# Reading a nanobody interface with a DUF4326 protein, mutation by mutation

Our starting design is a nanobody of 122 residues, modelled against a DUF4326 domain-containing protein from a Caulobacteraceae bacterium. Every structure and binding effect here comes from computation, not measurement.

Target: MHDKTTVVHNKKTPYEIYIGRPSKWGNPFKVGIHGKRGECIELYRDWIHQPKQKELFDAAQKELKGKVLGCWCSPNPCHGDVLKEIVDSL

Starting nanobody: QVQLVESGGGSVQPGGSLRLSCVVSGYISDIIEIGWFRQVPGKGLEWVSGILGFNGRTYYADSVKGRFTISQDNAKNTVYLQMNSLKPEDTAMYYCAADSYENLGPDGYYYWGKGTQVTVSS

Predicted starting complex, target first:
Amino acid sequence: MHDKTTVVHNKKTPYEIYIGRPSKWGNPFKVGIHGKRGECIELYRDWIHQPKQKELFDAAQKELKGKVLGCWCSPNPCHGDVLKEIVDSL
Amino acid sequence: QVQLVESGGGSVQPGGSLRLSCVVSGYISDIIEIGWFRQVPGKGLEWVSGILGFNGRTYYADSVKGRFTISQDNAKNTVYLQMNSLKPEDTAMYYCAADSYENLGPDGYYYWGKGTQVTVSS
């Protein structure tokens, strides 16, 4: 029905795939240690686009396309926005 | 599995220097960050410093900024913590710890070394 991948709050909206820690989709960069939220999101963006992360990048496009993704952060910006960009860029 | 072995601890006078080493083995390509923690007996763990594997960026707790420097030598799979201008309050057991994307814990660092003691006293 829906080709668009969406990000929702895991405690407020039903979701299909959890994308927070400890799942493989979790953002490894930590607010308070590696910077503020925006900085940690940009670290995630830079990291997941490295050649070494090709398997994870390809998995995101295959497994997350058209899915409702659950995280703790929505509606605030989060690494789920990066995953959505990867999937929607097809 | 990742293994971490610390070394380089010892006793020094205030104002002195030490360099800690953390040798990393195992699935090194999975490592996102190597960090240093310390613990004073009877207190909780305190994060000290970290270095990211993919871009080499370094991070420090406010209590050690300007005095401690973290670095890495990828050829030796080793992370260093250069500790200068040491103070008695730096006395602690120092641990290196690692986080990997395959074993992302809800609280961060999954792999831990056994520690190396640093004592700063007159």

Numbering runs sequentially along each chain, not by an antibody scheme, and mutations are always the nanobody's.

From CDR1 and CDR2, the nanobody's I32, L52 and F54 gather around a largely hydrophobic patch formed by target P28, F29, L43 and W47. Its E33 and Y59 meet target H34, while its own W47, in the framework, rests against target I33. In CDR3, D99 forms salt bridges with target R21 and K30.

## Round 1: What does Y59A do in CDR2?

Result: Y59A is much less likely to bind, by the model. The tyrosine lies against target H34, and the alanine variant has no reliable pose. Losing that ring-to-ring contact probably removes an important support.

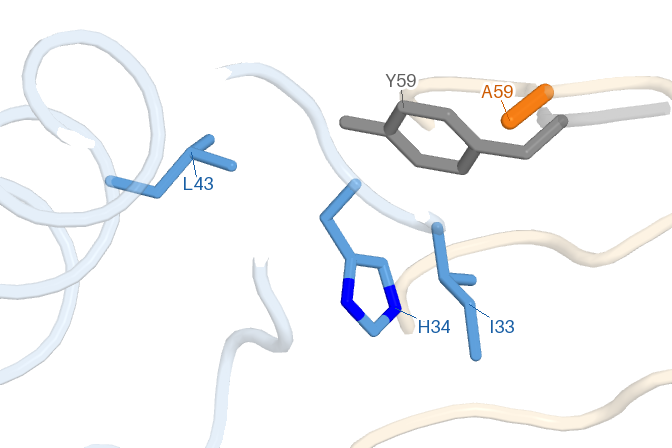
Y59A near target I33, H34 and L43, with the old side chain gray, the new one orange and target residues blue. Throughout, dashed lines are the polar contacts of just the one model drawn; the description keeps to bonds found in a majority of the models.

## Round 2: How does N55A fare in the same loop?

Result: Predicted binding is sharply reduced by N55A. The asparagine only grazes target L43, yet without it the model cannot place the nanobody with confidence. Contacts do not explain this; asparagine may help shape the CDR2 turn.

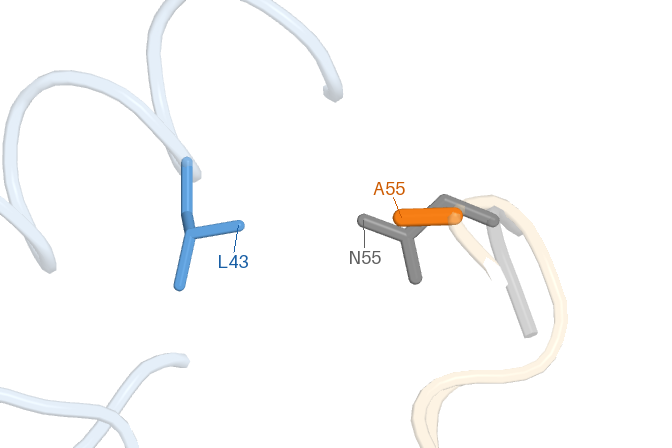
N55A beside target L43.

## Round 3: What happens with F54L and Y109F together?

Result: The pair is predicted to bind more weakly. In CDR2, F54 spans target F29, L43, D46, W47 and Q50, whereas Y109 in CDR3 just brushes target K30 and I33. The variant's pose is uncertain. Losing the broad ring at 54 is a plausible cause, but neither mutation is tested alone.

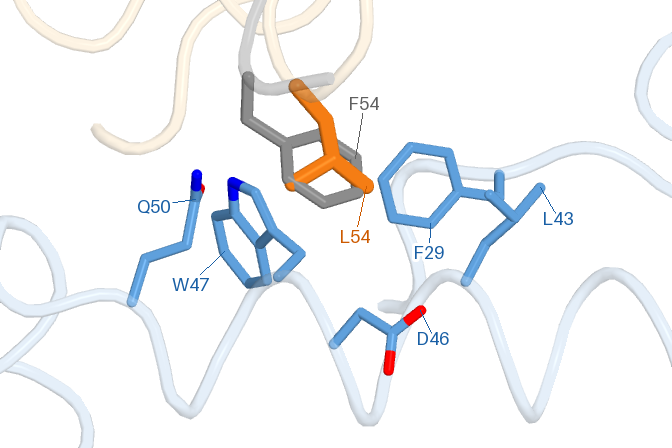
F54L among target F29, L43, D46, W47 and Q50.

## Round 4: What does Y101H change in CDR3?

Result: Predicted binding is improved, and Y101H becomes the best design so far. The tyrosine leans on target W47. Histidine keeps that contact, adds target K24 and L56, and hydrogen-bonds to the K24 backbone. A compact ring with polar nitrogens seems to suit this meeting of hydrophobic side chains and exposed backbone.

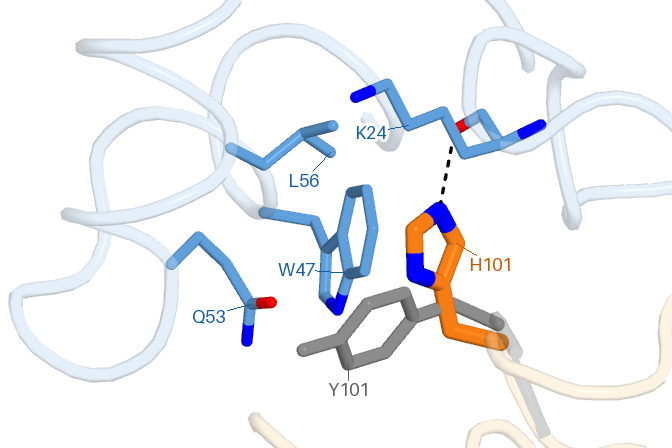
Y101H with target K24, W47, Q53 and L56.

## Round 5: What about G105T, further along CDR3?

Result: G105T is predicted to bind much more tightly and is carried forward with Y101H. Glycine's backbone hydrogen bond to target R21 gives way to light threonine contacts with target R21 and P22. The nanobody's L104 also leaves R21, while its D30 gains a hydrogen bond to target Q53. These contacts hardly explain so large a gain; threonine may restrict the loop to a favorable shape.

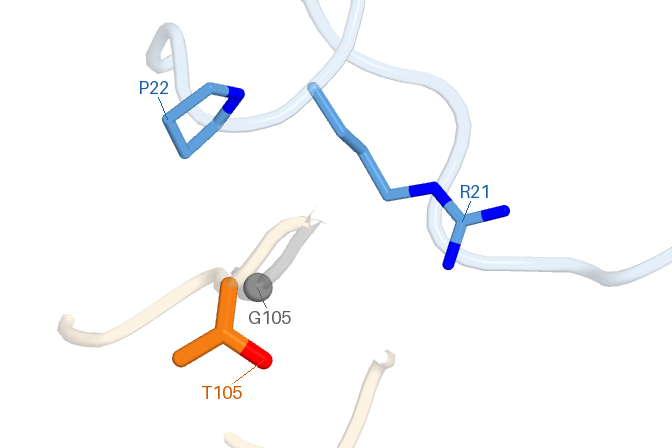
G105T beside target R21 and P22.

## Round 6: How does CDR2 respond to L52F?

Result: By the model, L52F is far less likely to bind than the best design so far. Leucine sits between target F29, H34 and L43, and with phenylalanine no dependable pose emerges. The larger, rigid ring may not fit that space.

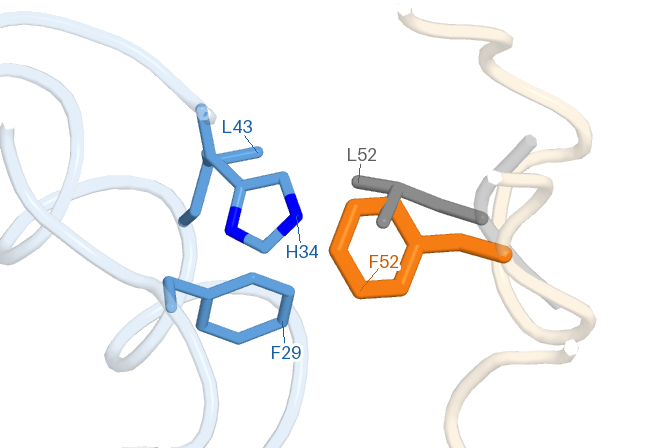
L52F among target F29, H34 and L43.

## Round 7: What follows from L104G in CDR3?

Result: L104G is predicted to bind more weakly. Leucine rests on target P28, while glycine only skims target K24, and the nanobody's H101 loses target L56. Removing the side chain probably costs hydrophobic contact and loosens the loop.

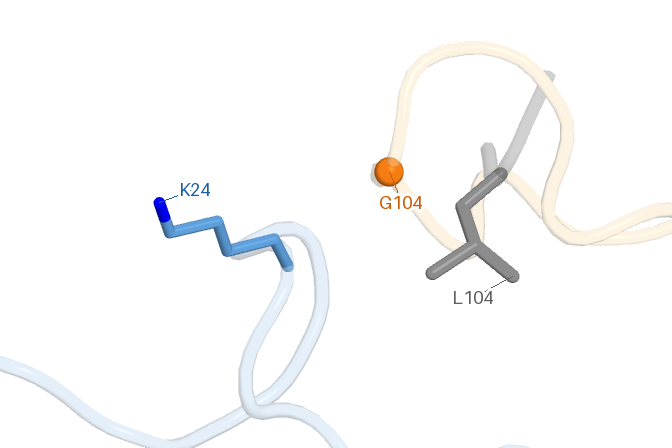
L104G near target K24, with the old binder laid onto the new pose.

## Round 8: What do T105K and D107E do in CDR3?

Result: Predicted binding is essentially unchanged, and the pair is not kept. Lysine touches target R21 and P22 as lightly as threonine does. D107 grazes target K30, and glutamate finds no lasting partner. Both positions look peripheral, though opposing effects could be cancelling.

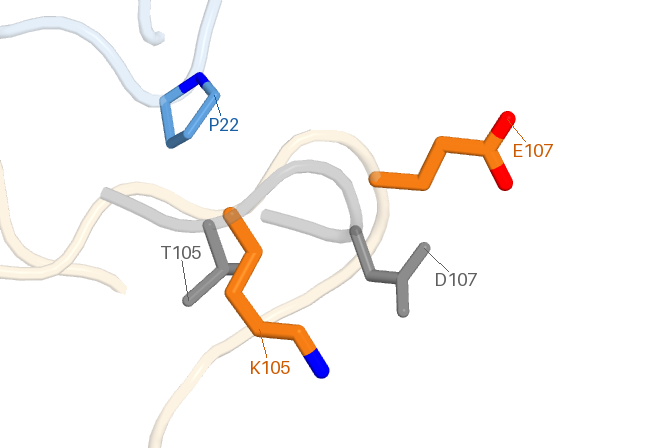
T105K and D107E, with target P22.

## Round 9: How do L52N and T105S fare together?

Result: The pair reduces predicted binding greatly, and the pose becomes unreliable. Asparagine replaces the CDR2 leucine beside target F29, H34 and L43, while serine trims the CDR3 threonine near target R21 and P22. A polar amide likely suits that hydrophobic site poorly, but serine may contribute too.

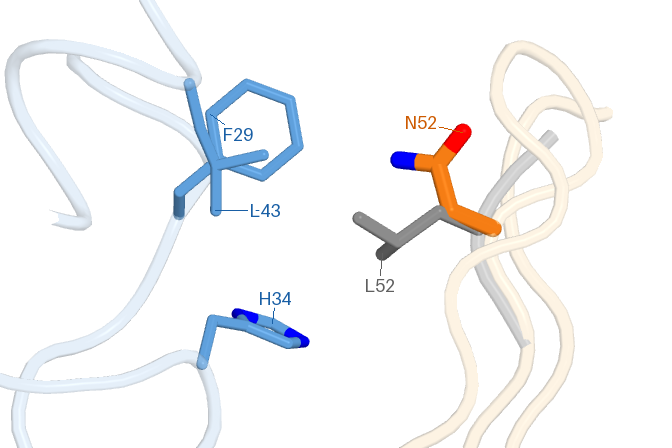
L52N near target F29, H34 and L43, with the variant laid onto the earlier design's pose.

## Round 10: What does F54Y do in CDR2?

Result: F54Y is about as likely to bind, by the model, so phenylalanine stays. Tyrosine keeps all the ring's contacts and adds a hydrogen bond to target D46, but the nanobody's D30 loses its bond to target Q53. The gain and loss may offset each other.

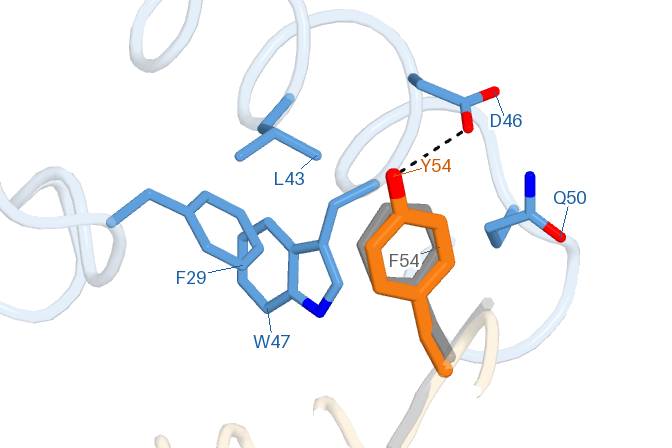
F54Y among target F29, L43, D46, W47 and Q50.

## Round 11: What happens with H101D in CDR3?

Result: H101D is predicted to bind far more weakly. Aspartate still touches target W47 but gives up target K24 and L56, backbone hydrogen bond included. Elsewhere, the nanobody's L104 regains target R21 and its D30 loses target Q53. A short, charged side chain seems a poor substitute for either ring tried here.

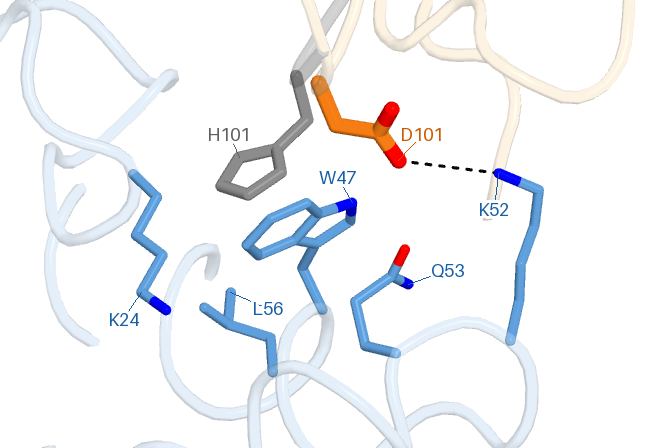
H101D with target K24, W47, K52, Q53 and L56.

## Round 12: What comes of combining E33D and L104I?

Result: Predicted binding falls steeply with this pair. In CDR1, the shorter aspartate keeps glutamate's hydrogen bond to target H34 but no longer lies against it. In CDR3, isoleucine contacts target R21 where leucine contacts target P28. Both are conservative swaps that alter packing, and either could be responsible.

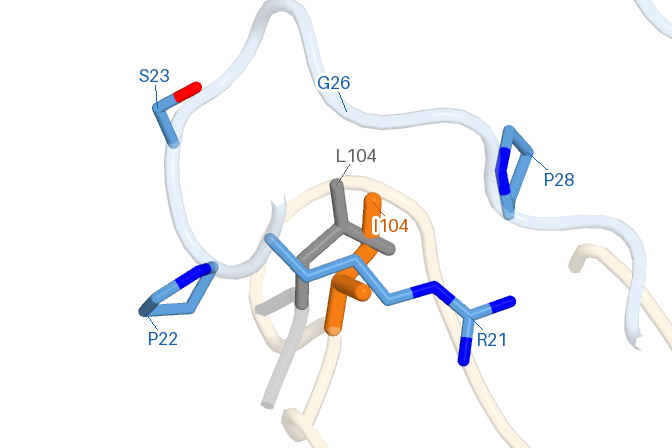
L104I with target R21, P22, S23, G26 and P28.

## Round 13: How does E33T fare on its own?

Result: The model finds E33T much less likely to bind and settles on no clear pose. Threonine lacks both the length and the charge of this CDR1 glutamate. Together with round 12, this suggests that reach matters for lying along target H34 while hydrogen-bonding to it.

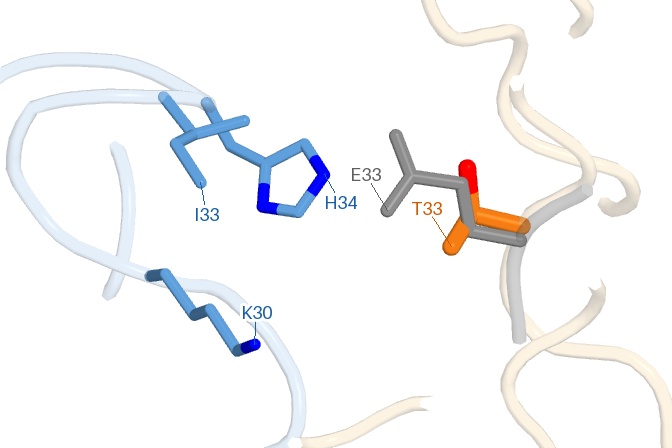
E33T near target K30, I33 and H34.

## Round 14: What do F54W and H101Y do together?

Result: This combination is predicted to bind much more weakly, and its placement is uncertain. Restoring tyrosine in CDR3 undoes round 4, presumably forfeiting the bond to the target K24 backbone. Tryptophan in CDR2 may also crowd target F29, L43 and W47, but its share cannot be separated.

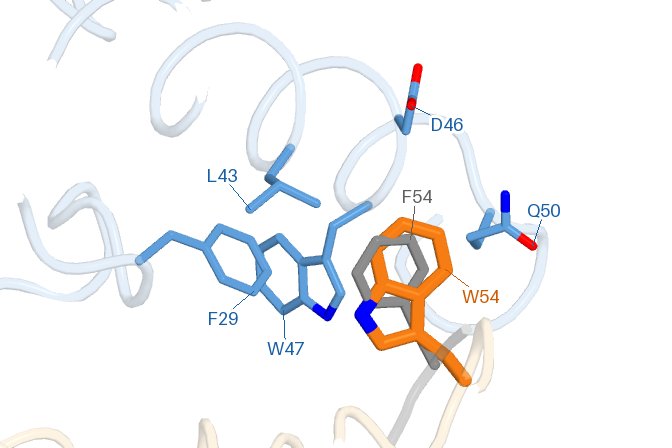
F54W among target F29, L43, D46, W47 and Q50.

## Round 15: What about G56R in CDR2 with N103I in CDR3?

Result: The pair improves predicted binding and joins the best design so far. Neither position holds a steady target contact, before or after. The nanobody's L104 shifts from target P28 to K24, and its H101 loses target L56. The benefit may come indirectly through loop shape, and neither mutation can claim it alone.

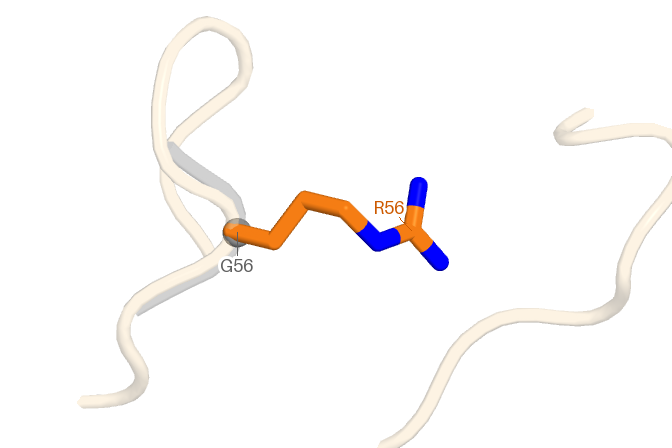
G56R, with no target residue close enough to be drawn.

## Round 16: What happens with F54M and D99W?

Result: Predicted binding is greatly reduced, and both mutations are dropped. In CDR2, methionine keeps phenylalanine's contacts except target F29. In CDR3, tryptophan lies against target R21, P28 and K30 but sacrifices aspartate's salt bridge to K30. The nanobody's I32 also loses target F29, and its L104 loses target P22. The missing charge pair and the uncovered F29 are both plausible causes.

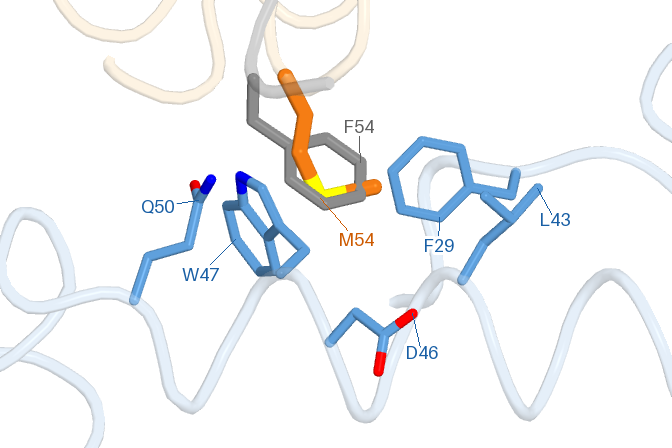
F54M among target F29, L43, D46, W47 and Q50.

## The final design

The best design overall comes from round 15 and carries G56R, Y101H, N103I and G105T. It is predicted to bind much more tightly than the start, with a confidently modelled interface.

Final nanobody: QVQLVESGGGSVQPGGSLRLSCVVSGYISDIIEIGWFRQVPGKGLEWVSGILGFNRRTYYADSVKGRFTISQDNAKNTVYLQMNSLKPEDTAMYYCAADSHEILTPDGYYYWGKGTQVTVSS

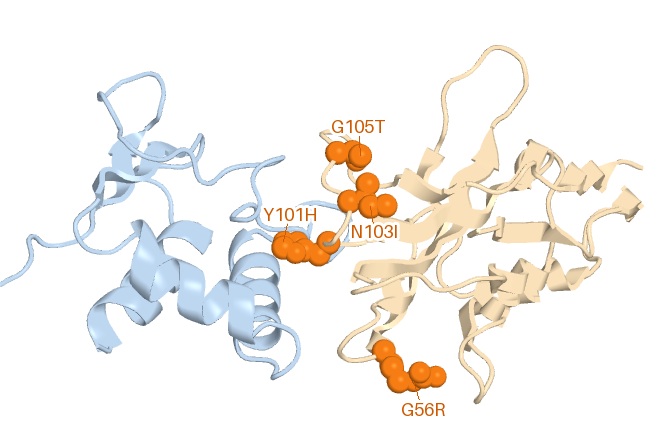
The whole final complex, with the target pale blue, the binder pale orange and side chains that differ from the start as orange spheres.

## What this target wants from a binder

The predictions favor well-fitted hydrophobic side chains over target P28, F29, L43 and W47: the nanobody's I32, a leucine at 52, and phenylalanine or tyrosine at 54. Around target H34, they favor a long glutamate at 33 and tyrosine's ring at 59.

In CDR3, histidine at 101 does best, bridging target W47 and the K24 backbone. The favored design also keeps D99 paired with target K30 and L104 against target P22 and K24. Threonine beats glycine at 105, and R56 with I103 helps as a pair, despite little or no direct contact.

The predictions argue against phenylalanine at 52, threonine at 33, aspartate at 101, glycine at 104, and alanine at 55 or 59. With less certainty, since these come only in pairs, they also discourage a polar residue at 52, leucine, methionine or tryptophan at 54, and giving up the charge at 99.